Nanobody variants against Mytilus fatty acid-binding protein 1

The target is fatty acid-binding protein 1, liver-like isoform X2, from Mytilus.

Target sequence: MSNFLGKWKGDGSSFVNFEAFAKASGLPDEVYEKLKQGTYSLEFSRNGDTWSYEVVSSILPTKTYTFQPGIEVSTTDLFGKASKFIAVFDSDSKMTLQEQAEMMDWQNITVTREIKEDVMLMDVELENGVKMSQEFTRC

Starting nanobody, numbered sequentially like the target: ELQLVESGGGLVQAGGSLTVSCAASGSSIINYTMGWSRQAPGKERELVAEISSRGRIKYADTVKGRFTISRDNAKNTLYLQMNSLKPEDTAMYYCAALYSFYALPLEIGYWGQGTQVTVSG

Co-folded model of the target and the binder:
Amino acid sequence: MSNFLGKWKGDGSSFVNFEAFAKASGLPDEVYEKLKQGTYSLEFSRNGDTWSYEVVSSILPTKTYTFQPGIEVSTTDLFGKASKFIAVFDSDSKMTLQEQAEMMDWQNITVTREIKEDVMLMDVELENGVKMSQEFTRC
Amino acid sequence: ELQLVESGGGLVQAGGSLTVSCAASGSSIINYTMGWSRQAPGKERELVAEISSRGRIKYADTVKGRFTISRDNAKNTLYLQMNSLKPEDTAMYYCAALYSFYALPLEIGYWGQGTQVTVSG
């Protein structure tokens, strides 16, 4: 049983430390401005041991990810640059994802999602410790 | 919004040299990974060279040692110097800009309309 299952919504109003994070991660200025004004919904689902989450946004194409907890997923971007991640559920209300990507010089990036009641807090932390957060509300 | 326009293509003899350029406007290229791809008639588009925002460079094996990619962020311009050209280098050459950050997630790409390079002999 997992509290992650279902739909969640968020927007740019809940970003914390986003400007510093954007600078440290090399986010282009035009993308930074668009993300601040965007709305986002995401949905976690599962089929057996395979999890999916779908991200729908007002400013970006819909993206769906699939993973099995603890098993590395490898992907490539539009230039063929490699990325990989491992996601684990630390509890029914907490998950941790470790990502490395060629685009980010293979630095270790940690995404933590933690649910308290109907609010999910997402933290994204770069290897140098610069961190942003965003909140999503169950809908 | 970032816009990319290639120039400098043309007809060149085998063994010759040519530089193609990509002028960017509407936004700075400074935080993008920039690249050149090419598409020959009847073939799929292939990535030729790329240069990251921090200056890391990667080449396709087919052009390594002959082509040099560079970027001038102050002039908002990307270059590809092509030496020792071969008939198989004949293609439409496209400039591209990419930013991706999987954790957010983000994958954003821009492409130019291309410039034709034709290598004869």

All structures and binding outcomes here are computed predictions, untested by experiment.

1. Y32Q replaces a CDR1 tyrosine that rests against target P28 and hydrogen-bonds to target E30. With it installed, the nanobody is predicted to be a far poorer binder than the starting design, which remains the current lead. The mutant has no reliable pose. Glutamine can still form hydrogen bonds, so the likelier loss is the flat ring against the proline.

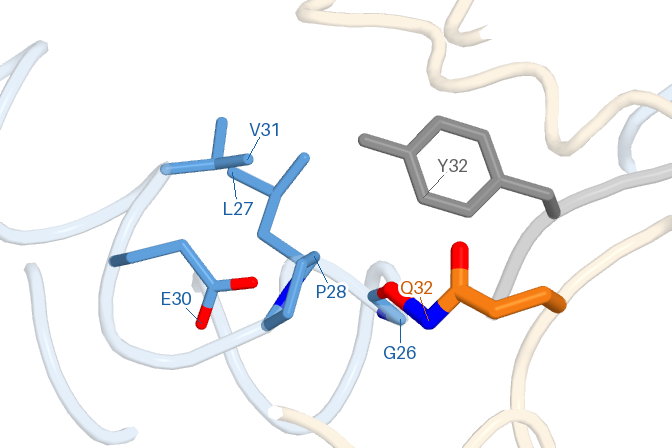
Y32Q near target P28 and E30, with the old side chain gray, the new one orange and target residues blue. In every panel, a dashed line is a polar contact in that particular model; some don't hold up in repeat predictions, and the text doesn't count them.

2. R56H and S100Y alter a CDR2 arginine that forms a salt bridge with target D105 and a CDR3 serine that hydrogen-bonds to target D77. Predicted binding is far worse than that of the current lead, and no dependable complex emerges. Histidine may give up the charge pair, or tyrosine may be too bulky for the serine's place, but the two effects cannot be separated.

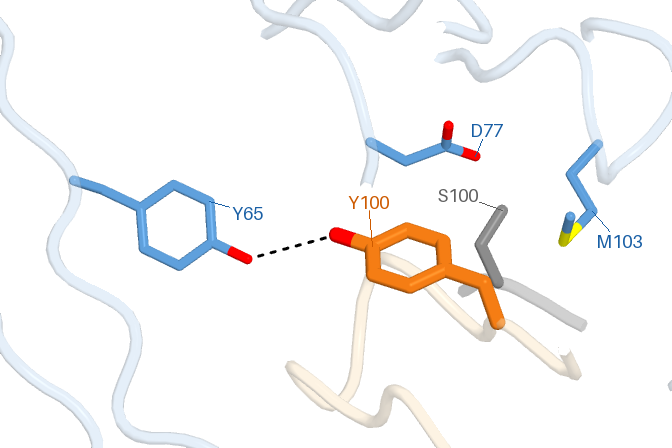
S100Y with target Y65, D77 and M103.

3. F101A removes a CDR3 ring that sits among target F21, M104, I109, V124 and L126. Per the model, the replacement probably impairs recognition of the target. The alanine's contacts are uncertain, but a methyl group would presumably leave much of this hydrophobic pocket empty.

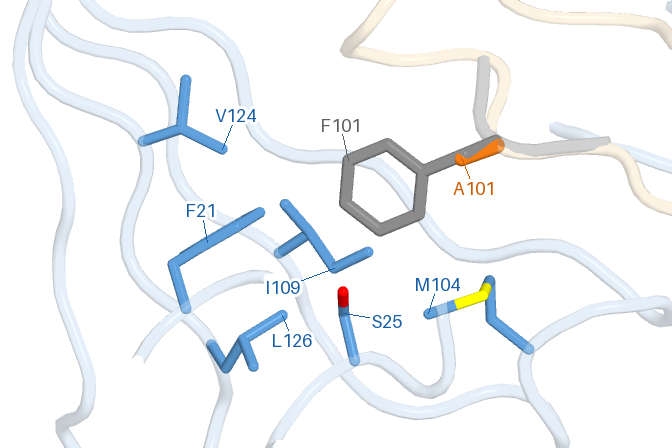
F101A among target F21, M104, I109, V124 and L126.

4. Y102I and E107T both lie in CDR3. Binder Y102 touches target Y65, T75, F85 and E99, with a backbone hydrogen bond to the last. Binder E107 forms a salt bridge with target K63, lies against target D77 and L78, and hydrogen-bonds to the L78 backbone. The mutant is expected to hold the target far more loosely than the current lead does. It cannot be placed with confidence, and either replacement could be responsible.

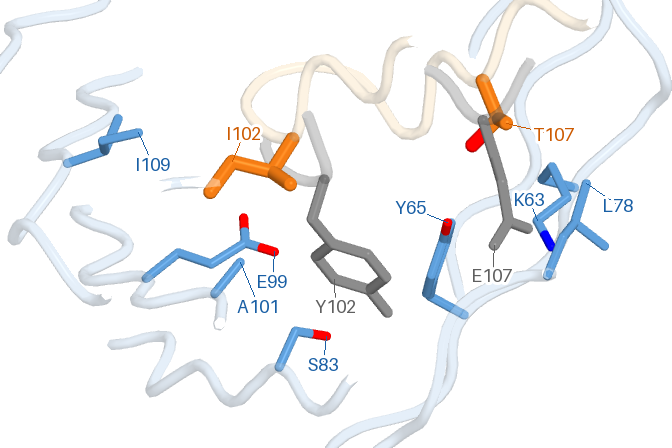
Y102I and E107T with target K63, Y65, L78 and E99.

5. F101T returns to the phenylalanine in the pocket around target F21, I109 and L126. With threonine introduced, predicted affinity falls below that of the current lead. The pose is again unresolved. Taken with the alanine mutant, this suggests that the pocket needs a large nonpolar side chain.

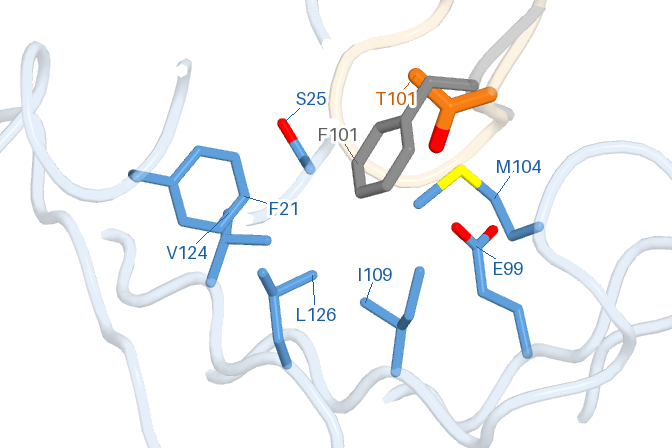
F101T among target F21, M104, I109 and L126.

6. Y32N and L98K change the tyrosine beside target P28 and E30 and a CDR3 leucine that contacts target D77, L78, F79 and M103. The modelled result is a much weaker binder than the current lead, with no trustworthy pose. Losing the ring would echo Y32Q, and burying a lysine in a largely nonpolar patch could also be costly, though neither is tested alone.

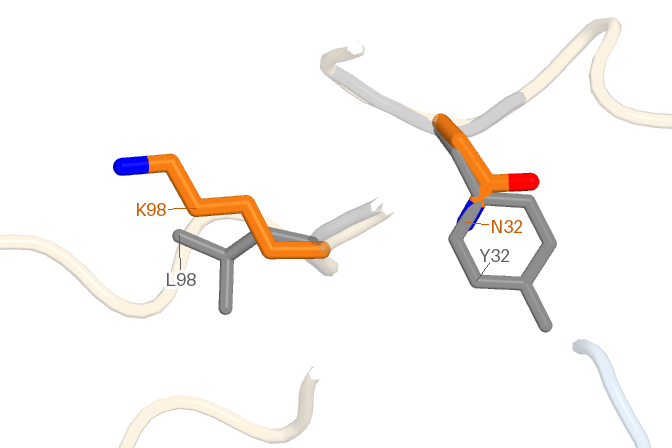
L98K and Y32N, with the previous binder superimposed on the new pose.

7. E107M replaces only the glutamate that engages target K63 and the L78 backbone while sitting near the like charge of target D77. Computed binding is far worse than that of the current lead. No new contacts can be assigned. The salt bridge and hydrogen bond apparently outweigh any repulsion, which could also explain the result of mutant 4.

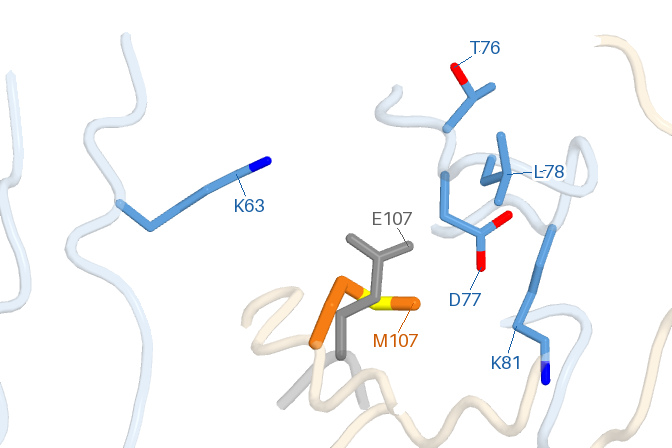
E107M beside target K63, D77 and L78.

8. L106K puts lysine in place of a CDR3 leucine nestled against target V31 and L60. Per the model, this probably impairs recognition severely. The binder finds no convincing position, plausibly because a charged group must shed water to enter this hydrophobic patch and gains little in return.

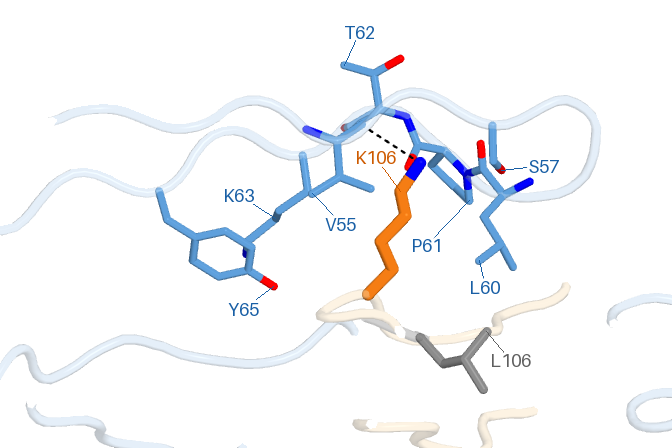
L106K with target V55, L60, K63 and Y65.

9. G35K adds a long, charged side chain at a CDR1 glycine that only grazes target F79. Afterward, the binder is predicted to grip the target much more loosely than the current lead does. No reliable pose results, and the faint original contact does not explain the loss. There may be no room for lysine, either at the interface or within the nanobody itself.

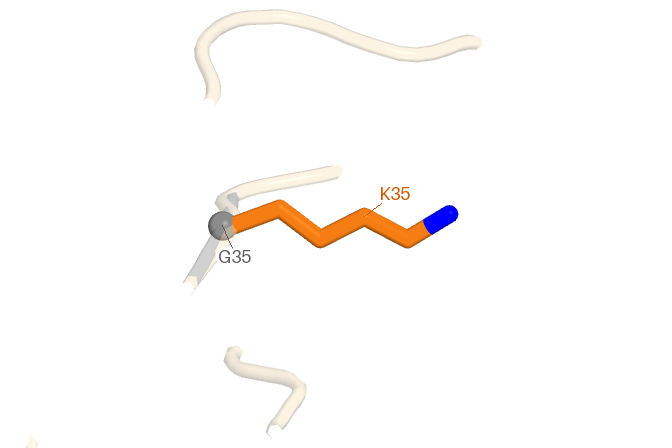
G35K, with the previous binder superimposed on the new pose.

10. A96L and Y99L alter two CDR3 residues. The alanine touches target F79, while the tyrosine lies along target G26, L27 and P28 and hydrogen-bonds to the target S25 backbone. With both introduced, computed affinity drops far below that of the current lead. The new geometry is uncertain, so crowding at binder position 96 and loss of the ring at 99 both remain possible causes.

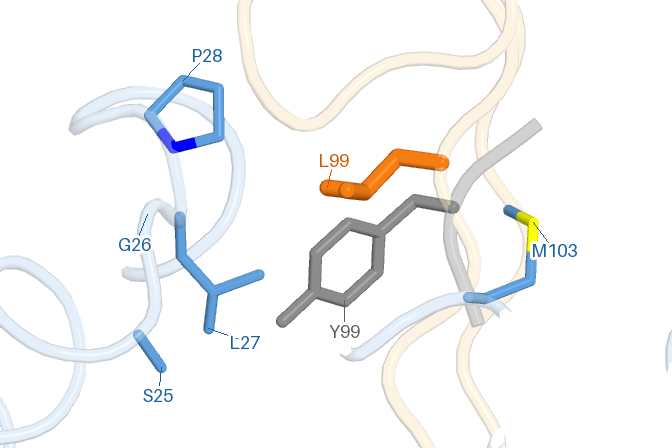
Y99L alongside target S25, G26, L27 and P28.

11. Y102S shortens the residue that contacts target Y65, T75, F85 and E99. With it installed, the nanobody is predicted to be a superior binder, and it becomes the current lead. The serine hydrogen-bonds to target E99 and makes a backbone hydrogen bond with target Y65. Nearby, target F79 exchanges contacts with binder T33 and A96 for contacts with binder S100 and E107. The gain may come from the new polar contacts or from relieving an awkward fit of the tyrosine.

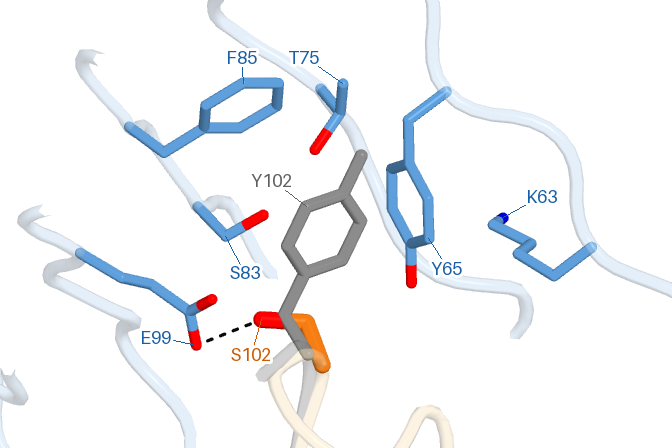
Y102S with target Y65, T75, F85 and E99.

12. Y32F removes the hydroxyl from the tyrosine that contacts target P28 and hydrogen-bonds to target E30. Predicted binding is on par with that of the current lead, and the replacement is not adopted here. Phenylalanine keeps the proline contact without the hydrogen bond. Set against Y32Q, this points to the ring as the useful part.

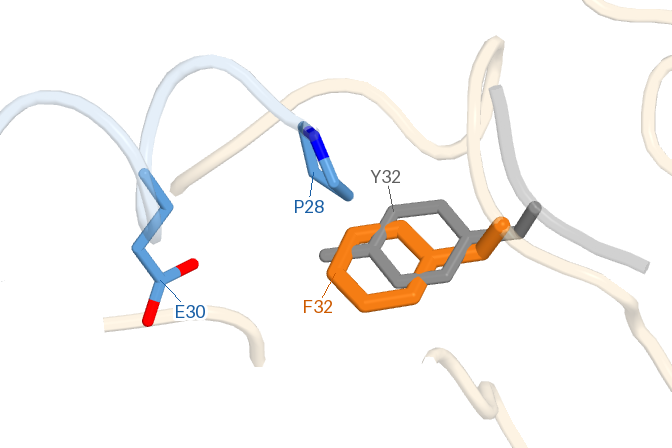
Y32F beside target P28 and E30.

13. S100N enlarges the serine that hydrogen-bonds to target D77 and now also touches target F79. Per the model, it probably weakens recognition relative to the current lead. Asparagine lies against target D77 and M103 but loses the hydrogen bond, and target F79 shifts its contacts toward binder T33, L47 and E50. The short hydroxyl side chain seems to fit a geometry that the longer amide cannot match.

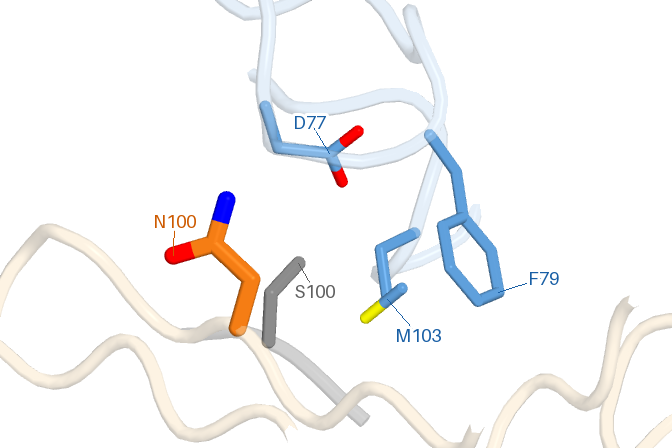
S100N with target D77, F79 and M103.

14. R54S and L98I change a CDR2 arginine paired with target D105 and the leucine resting on target F79. The mutant is expected to hold the target about as tightly as the current lead does, and neither replacement is kept. Serine scarcely reaches target D105, while isoleucine contacts target F79 and M103. Binder R56 may be enough to pair with the aspartate, although opposing effects of the two replacements could also cancel.

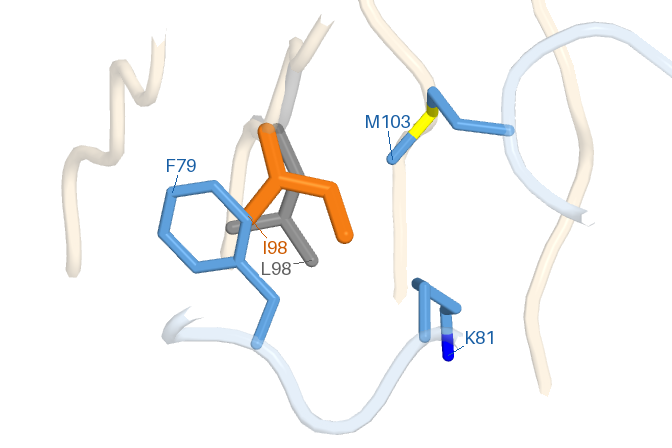
L98I near target F79, K81 and M103.

15. Y99F takes the hydroxyl from the tyrosine that hydrogen-bonds to the target S25 backbone and covers target G26, L27 and P28. Predicted affinity holds steady, and the current lead is unchanged. Phenylalanine preserves the packing without the hydrogen bond, suggesting that the bond adds little.

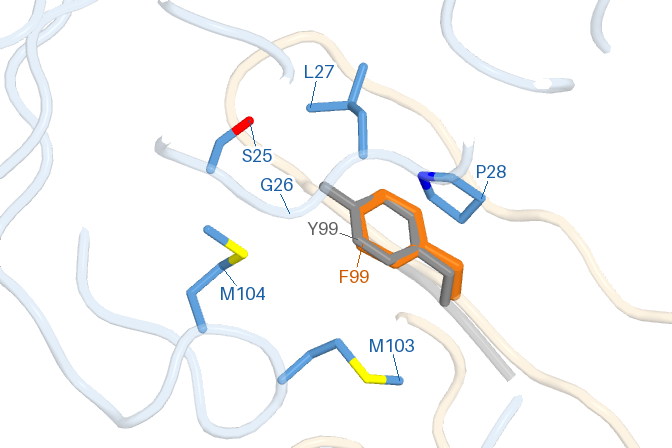
Y99F alongside target S25, G26, L27 and P28.

16. N31G and L106V trim a CDR1 asparagine touching target G26 and P28 and the leucine against target V31 and L60. Together they yield a better predicted binder, which becomes the current lead. Glycine makes only faint contact, while valine keeps both hydrophobic partners. Binder Y99 leaves target S25 and G26 and gains target V31, binder L104 gains target L35, and binder S27 loses its hydrogen bond to target E30. Smaller side chains may let the loops settle against the target helix, but neither replacement can be credited alone.

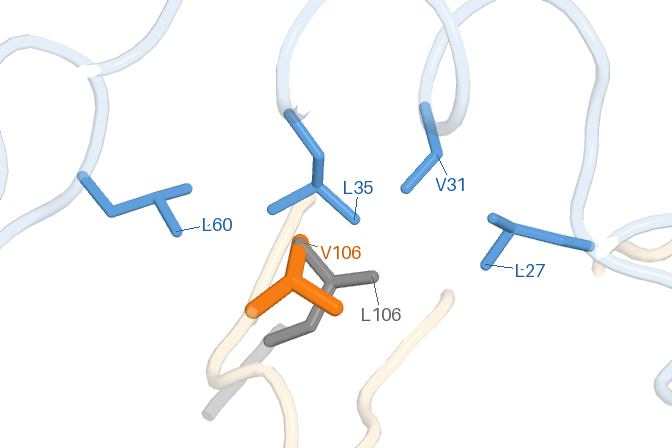
L106V with target L27, V31, L35 and L60.

17. Y32F is tried again, now in a lead whose tyrosine touches target P28 without hydrogen-bonding to target E30. Computed binding is better than that of the current lead, and the replacement is carried forward. Phenylalanine contacts target P28, E30 and V31, a broader surface than in mutant 12. The preceding replacements probably reposition the ring so that the hydroxyl is no longer useful, showing how a neutral change can help in another background.

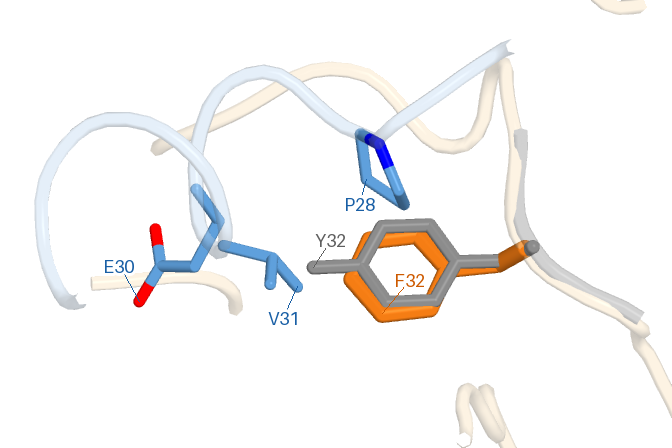
Y32F beside target P28, E30 and V31.

18. S102F places a ring where serine touches target Y65 and hydrogen-bonds to target E99. Per the model, it probably leaves recognition intact, and the current lead keeps serine. Phenylalanine contacts target Y65, F85, L97 and E99, but the hydrogen bond disappears and binder L104 loses target L35. Added packing seems to balance these losses, so size alone is unlikely to explain why tyrosine fares worse than serine.

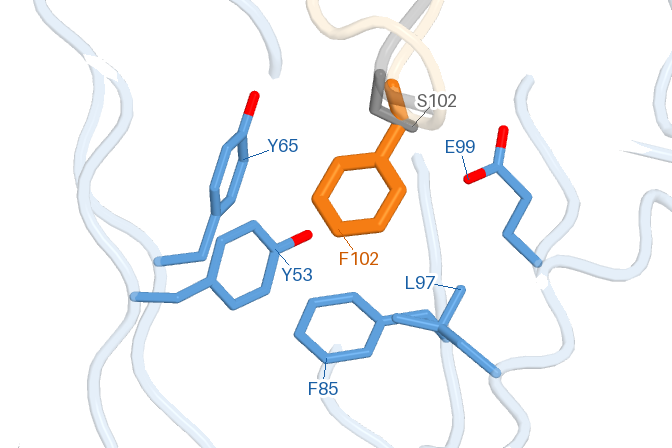
S102F among target Y65, F85, L97 and E99.

The best design overall is mutant 17, which carries N31G, Y32F, Y102S and L106V and is predicted to bind far better than the starting nanobody.

Final sequence: ELQLVESGGGLVQAGGSLTVSCAASGSSIIGFTMGWSRQAPGKERELVAEISSRGRIKYADTVKGRFTISRDNAKNTLYLQMNSLKPEDTAMYYCAALYSFSALPVEIGYWGQGTQVTVSG

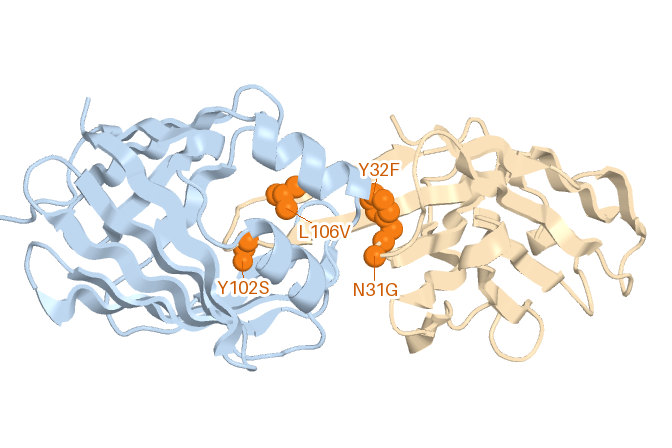
The whole final complex, with the target pale blue, the binder pale orange and side chains that differ from the start as orange spheres.

The predictions favor an interface carried mainly by CDR3, combining hydrophobic packing with well-placed polar groups. Binder position 101 needs a large nonpolar side chain such as phenylalanine for the pocket of target F21, M104, I109 and L126. Position 106 suits valine or leucine against target V31 and L60. Glutamate at 107 engages target K63 and the L78 backbone, and serine at 100 hydrogen-bonds to target D77. At 102, serine bonding to target E99 is preferred to tyrosine, and phenylalanine does about as well as serine in the final background.

Around target P28 and V31, the predictions favor aromatic rings at binder positions 32 and 99, with both hydroxyls dispensable and phenylalanine preferred at 32 alongside G31 and V106. Binder E50, R54, R56 and K58 add modelled salt bridges to target K81, D105 and E102, though none is tested alone.

The changes to avoid in the binder, by these predictions, are small residues at 101, glutamine at 32, asparagine at 100, loss of the carboxylate at 107, and lysine at 35 or 106.